# Designing a minibinder against a Clostridium citrate lyase holo-[acyl-carrier protein] synthase

How do you cover a surface where greasy and charged side chains sit right next to each other? That was the problem posed by this site on citrate lyase holo-[acyl-carrier protein] synthase from Clostridium. Its N-terminal helix mixes leucine, valine and isoleucine with lysine, arginine and glutamate. Burying hydrocarbon is generally favorable, but stripping water from a charge costs energy unless a suitable partner takes its place.

Target sequence: MNRDLLIVGKKILVAKEKRYLKRLNFSENSNCIIELSLNVPGIPKVGPMWKLVFRLCVKAIEENIPSQLLFSDVNIAGYYAVFNSYISLTETKIRSCLIEEEAEWGRLVDIDCFKDNKKISRKDIGLKERKCMICSNPNSVCIGKHLHSVEELRKKAEVICKNLKWR

Starting binder, 84 residues in three helices: SRRRREIRRFLEESRADSARFAEVFAGDGRERQAREFRSLVRVIDAFRRRLDEAGGADDDELRALLDEIESVRAGYMALIAFRN

All the structures and binding outcomes here were predicted by computer, and none was measured. A script chose each swap and applied it to the best binder so far, which I call the template.

## Arg20 to Met

Computationally, the binder carrying Arg20 to Met bound far less favorably than the template. Arg20, on the binder's first helix, had rested against target Glu17 and formed a salt bridge with it. Methionine offered a long, flexible chain without the charge, and this design could not be placed reliably on the target. The lost ion pair was the likely cause, and the swap was dropped.

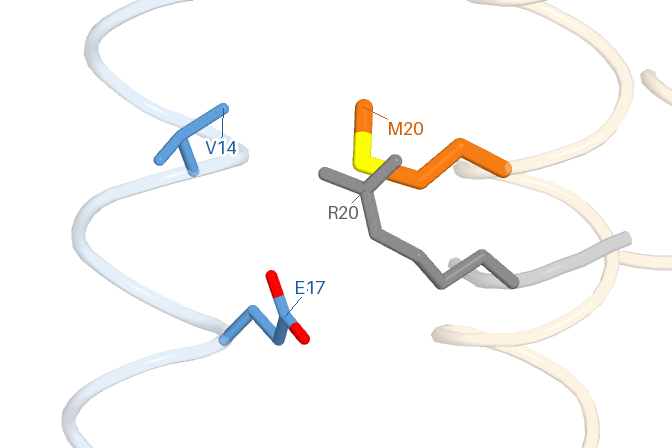
Binder Arg20 to Met near target Val14 and Glu17, with the old side chain in gray, the new one in orange and target residues in blue. These views use one predicted model apiece and draw its polar contacts as dashes; the text goes by what most predictions agree on, which may be fewer bonds.

## Arg32 to Leu

The sequence containing Arg32 to Leu was predicted to bind about as tightly as the template. Arg32, on the second helix, had leaned on target Ile143 without forming a salt bridge. Leucine kept that contact and also reached target Ser140. Elsewhere, hydrogen bonds appeared from binder Glu36 to target His146 and from the backbone of binder Asn84 to target Lys45. These additions brought no clear benefit, so Arg32 stayed.

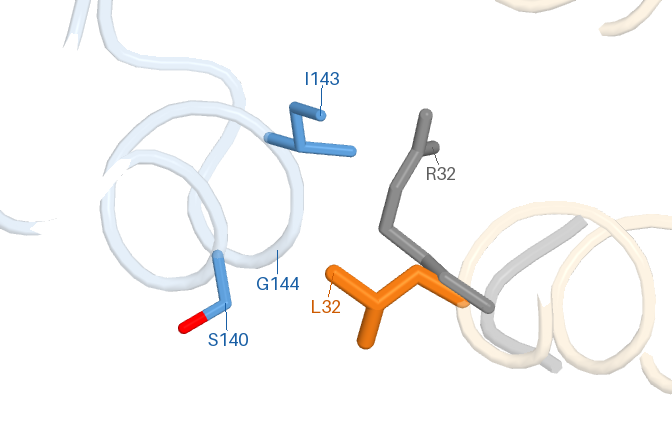
Binder Arg32 to Leu beside target Ser140, Ile143 and Gly144.

## Asp17 to Asn

When Asp17 to Asn was introduced, the predicted verdict was severe impairment. Asp17, on the first helix, had formed a salt bridge with target Lys10. Asparagine has nearly the same size and can still hydrogen bond, yet no dependable bound arrangement emerged. Such a conservative swap pointed to the negative charge as the important feature, and the template kept its aspartate.

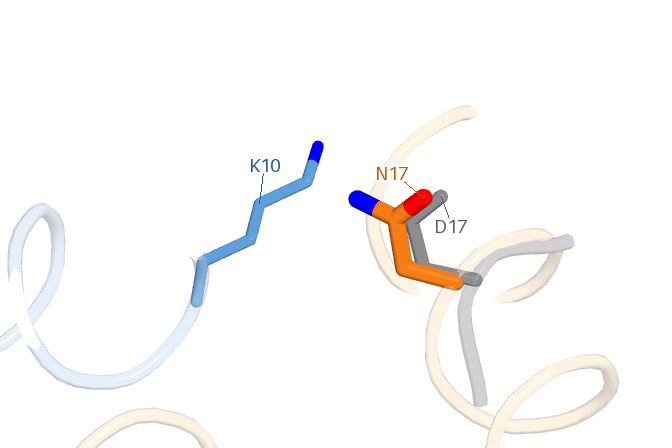
Binder Asp17 to Asn near target Lys10, with the variant laid onto the earlier design's pose.

## Arg30 to Ile

The Arg30 to Ile variant had much lower computed affinity than the template. From the loop between the first two helices, Arg30 had paired with target Asp110 and Asp112, despite lying near the positive charge of target Lys119. Short, nonpolar isoleucine has nothing to offer carboxylates, and the binder's placement became uncertain. Arginine's attraction to the acidic patch apparently outweighed any repulsion from the lysine. The swap was discarded.

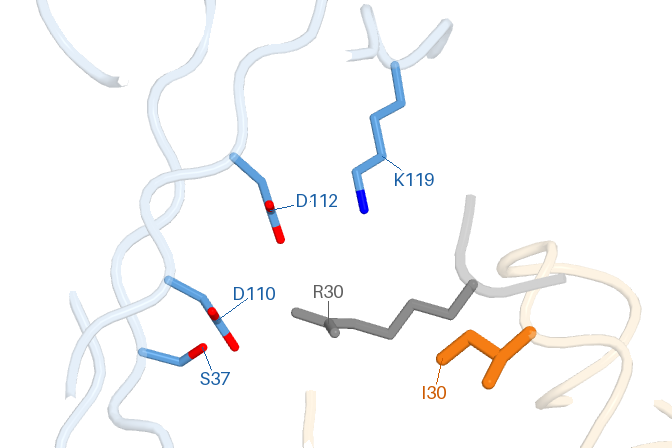
Binder Arg30 to Ile with target Ser37, Asp110, Asp112 and Lys119.

## Arg20 to Phe

In the calculations, the binder carrying Arg20 to Phe compared very unfavorably with the template. An aromatic ring replaced the charged partner of target Glu17, and the resulting complex was too uncertain to read contacts from. With both flexible methionine and bulky phenylalanine faring badly, hydrophobic surface seemed a poor substitute for this salt bridge. Arg20 remained.

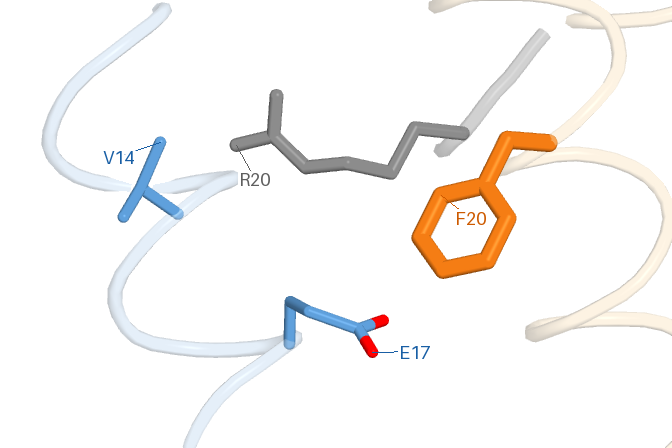
Binder Arg20 to Phe near target Val14 and Glu17.

## Asp17 to Ala

The sequence containing Asp17 to Ala was predicted to bind far more loosely than the template. Alanine generally suits a helix, but it removed the carboxylate facing target Lys10, and again no trustworthy binding mode was found. Alanine and asparagine differ in size and polarity, so the missing charge was the simplest explanation for both. The template was unchanged.

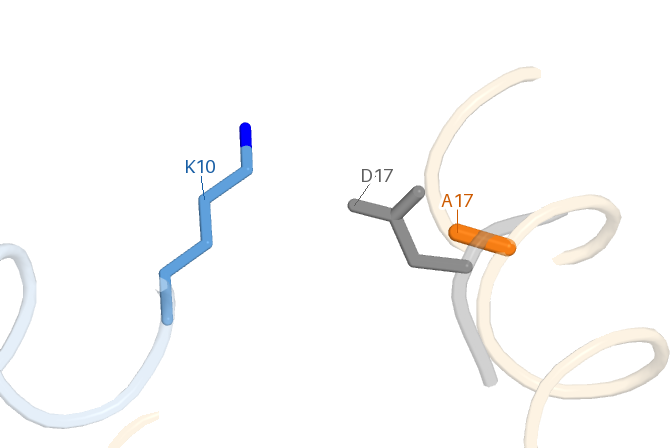
Binder Asp17 to Ala near target Lys10.

## Leu79 to Arg

With Leu79 to Arg introduced, the computed verdict was improvement. Leu79, on the third helix, had lain against target His146, whereas arginine only grazed it. The contacts did not explain the gain. A charged side chain may simply have suited a partly exposed position, though that is a guess. This design became the template.

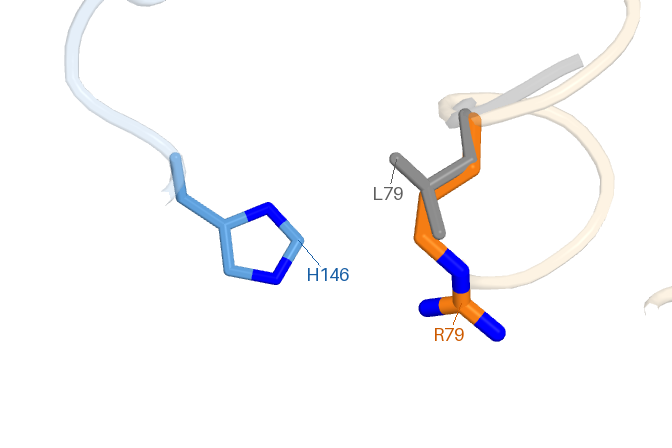
Binder Leu79 to Arg beside target His146.

## Ala74 to Val

The Ala74 to Val variant showed higher predicted affinity than the new template. There, Ala74 on the third helix had touched target Asn2. Valine held that contact and extended to target Leu6. Its extra methyl groups probably filled space beside the leucine, enough to offset valine's weaker preference for helices. Val74 was carried forward along with Arg79.

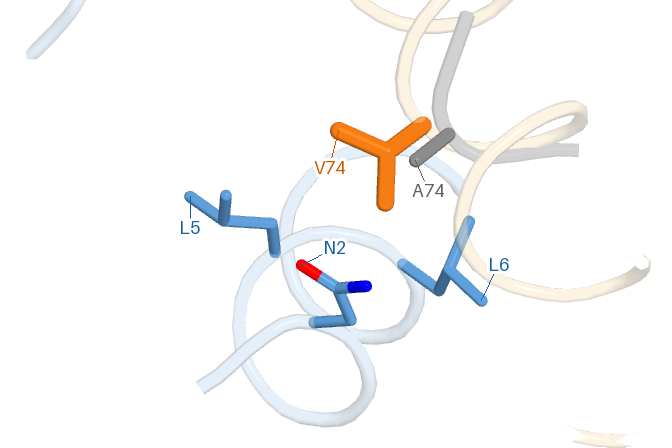
Binder Ala74 to Val with target Asn2, Leu5 and Leu6.

## Phe25 to Ile

Computationally, the binder carrying Phe25 to Ile bound much less favorably than the template. Phe25 had reached from the first helix to target Leu13 and Lys16, while isoleucine made no consistent contact with the target. A new backbone hydrogen bond from binder Asn84 to target Lys16 did not compensate. Both side chains are hydrophobic, so the ring's reach and shape were probably what mattered. Phe25 was retained.

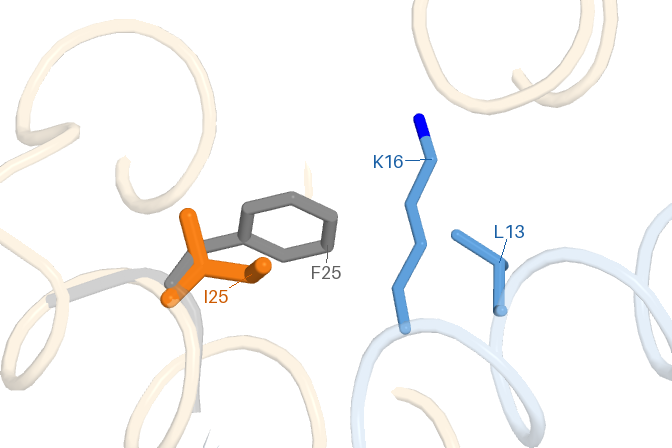
Binder Phe25 to Ile near target Leu13 and Lys16.

## Arg32 to Tyr

The sequence containing Arg32 to Tyr bound with essentially unchanged tightness in the model. Tyrosine sat against target Ile143 just as arginine had, while a hydrogen bond from binder Arg83 to the backbone of target His148 disappeared. As with leucine, the contact with Ile143 seemed to need no particular chemistry. The template stayed as it was.

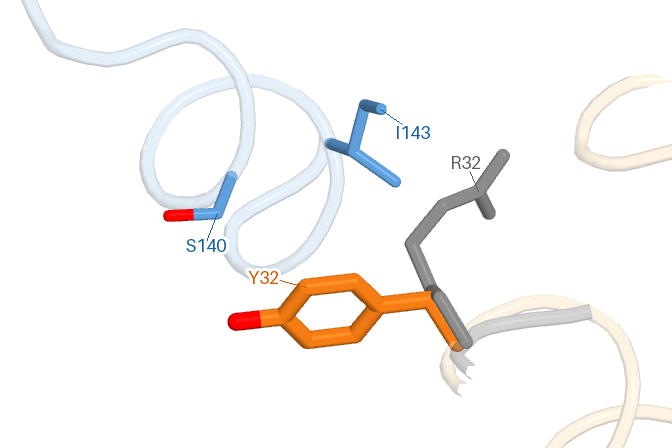
Binder Arg32 to Tyr beside target Ser140 and Ile143.

## Met77 to Trp

When Met77 to Trp was introduced, predicted binding was heavily impaired. Met77, on the third helix, had nestled against target Gly9 and Leu13. Tryptophan touched those residues plus target Leu6 and Lys10, but binder Glu70 lost its salt bridge to target Arg3, and binder Arg73 lost contact with Leu6.

Glycine leaves only a shallow hollow on a helix, and the rigid indole may have been too large for it, pushing the neighboring binder turns away. More contact at the swapped residue thus came with losses nearby, and the swap was rejected.

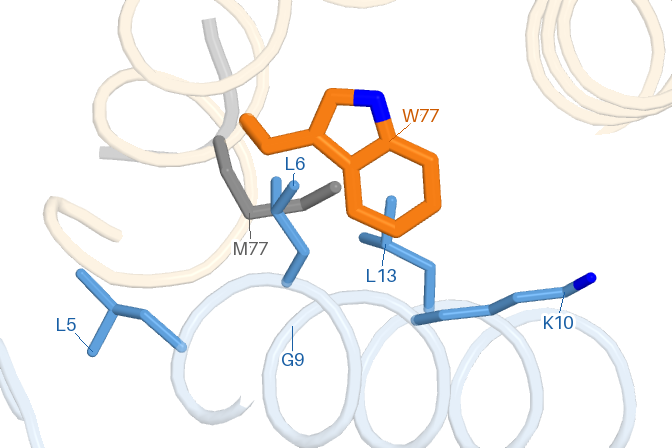
Binder Met77 to Trp with target Leu5, Leu6, Gly9, Lys10 and Leu13.

## Val74 to Leu

The Val74 to Leu variant had computed affinity similar to the template's. Leucine kept valine's contacts with target Asn2 and Leu6 and added target Leu5, while binder Arg83 lost its hydrogen bond to the target His148 backbone. Growing beyond alanine had helped here, but valine apparently captured the available benefit, and it stayed.

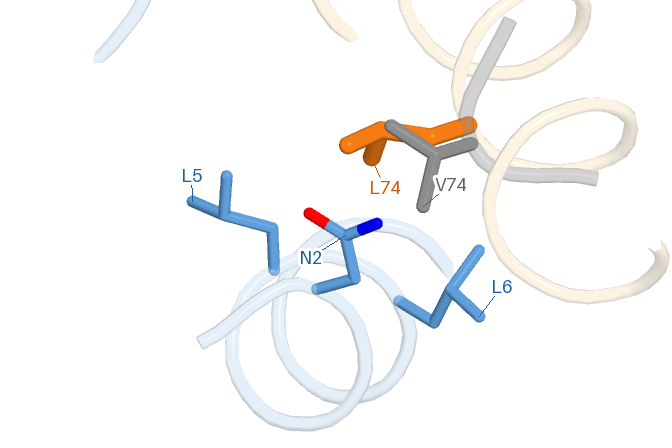
Binder Val74 to Leu with target Asn2, Leu5 and Leu6.

## Arg73 to Met

In the calculations, the binder carrying Arg73 to Met bound far more favorably than the template. Both side chains reached from the third helix to target Leu6, so the partner was the same and the chemistry differed. Methionine could plausibly cover the leucine without holding a charge beside it, and may also have relieved repulsion from nearby target Arg3.

Elsewhere, binder Phe10 gained contact with target Arg3 and binder Asp28 with target Tyr20, although binder Arg83's hydrogen bond to the target His148 backbone was lost. A small shift of the whole binder may therefore have contributed. This design became the template.

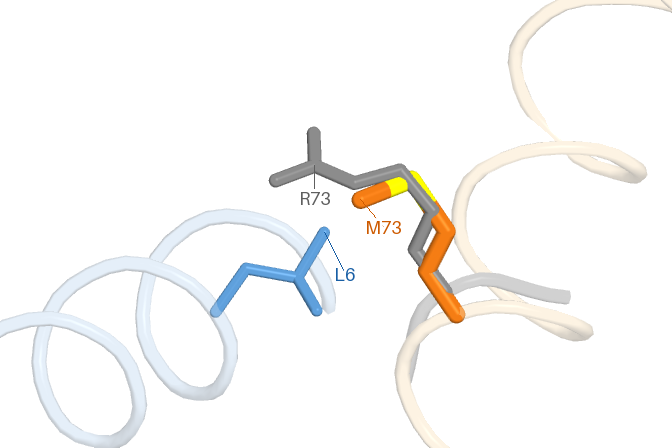
Binder Arg73 to Met beside target Leu6.

## Arg32 to Thr

The sequence containing Arg32 to Thr was predicted to hold the target about as tightly as the template did. Arginine had by now been touching target Ser140 and Ile143, and the smaller threonine reached only Ile143. Binder Asp28's contact with target Tyr20 also went, as did the backbone hydrogen bond from binder Ala81 to target Lys45. Position 32 again looked tolerant, and the swap was not adopted.

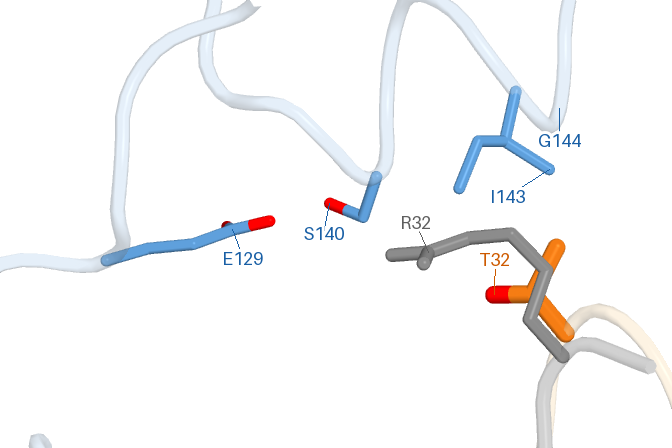
Binder Arg32 to Thr with target Glu129, Ser140, Ile143 and Gly144.

## Glu70 to His

With Glu70 to His introduced, the predicted verdict was no appreciable change. Glu70, on the third helix, had touched target Arg3 and Leu6 and formed a salt bridge with Arg3. Histidine kept only Leu6. Binder Phe10 also left Arg3, and backbone hydrogen bonds were lost from binder Gly27 to target Arg23 and from binder Ala81 to target Lys45.

The contacts did not explain why this cost so little. Perhaps this ion pair was exposed enough for water to replace it cheaply. Glu70 stayed.

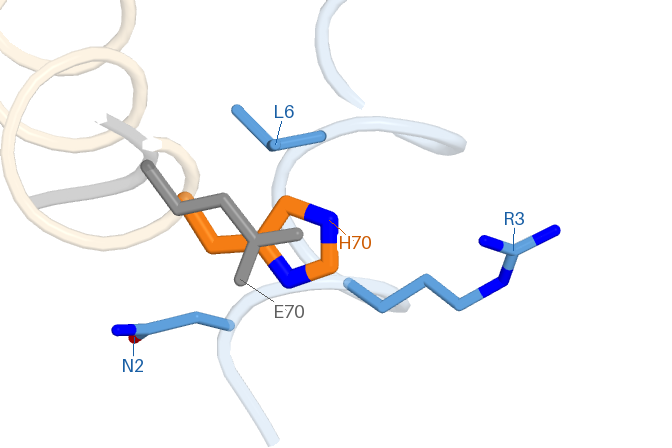
Binder Glu70 to His with target Asn2, Arg3 and Leu6.

## The resulting binder

The best design combined Leu79 to Arg, Ala74 to Val and Arg73 to Met. It was predicted to bind far better than the starting binder, and its interface was modelled with confidence.

Final sequence: SRRRREIRRFLEESRADSARFAEVFAGDGRERQAREFRSLVRVIDAFRRRLDEAGGADDDELRALLDEIESVMVGYMARIAFRN

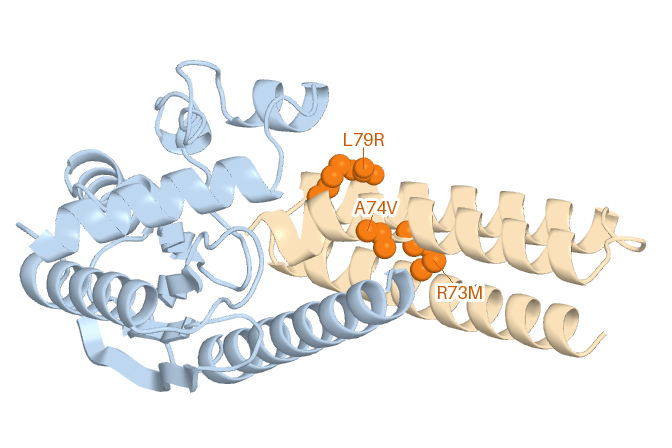
The whole final complex, with the target in pale blue, the binder in pale orange and the changed binder side chains Met73, Val74 and Arg79 as orange spheres.

## What this target wanted from a binder

The predictions favored a hydrophobic face against the target's N-terminal helix, with side chains sized to fit. That meant methionine at binder position 73 and valine or leucine at 74 against target Leu6, flexible Met77 over target Gly9, and the ring of Phe25 on target Leu13. Binder Phe21, Phe37, Ala81 and Phe82 completed this face, although no swap tested them.

They also favored specific charge pairs around that face: binder Asp17 with target Lys10, binder Arg20 with target Glu17, and binder Arg30 with the acidic patch around target Asp112. Salt bridges were not all equal, since binder Glu70 could give way to histidine with little predicted effect. Binder position 32 accepted varied side chains, and position 79 preferred arginine to leucine despite making little contact.

The swaps to avoid, by these predictions, were those that neutralized binder positions 17, 20 or 30, replaced the ring at 25 with a shorter branched chain, or put something as bulky as tryptophan at 77.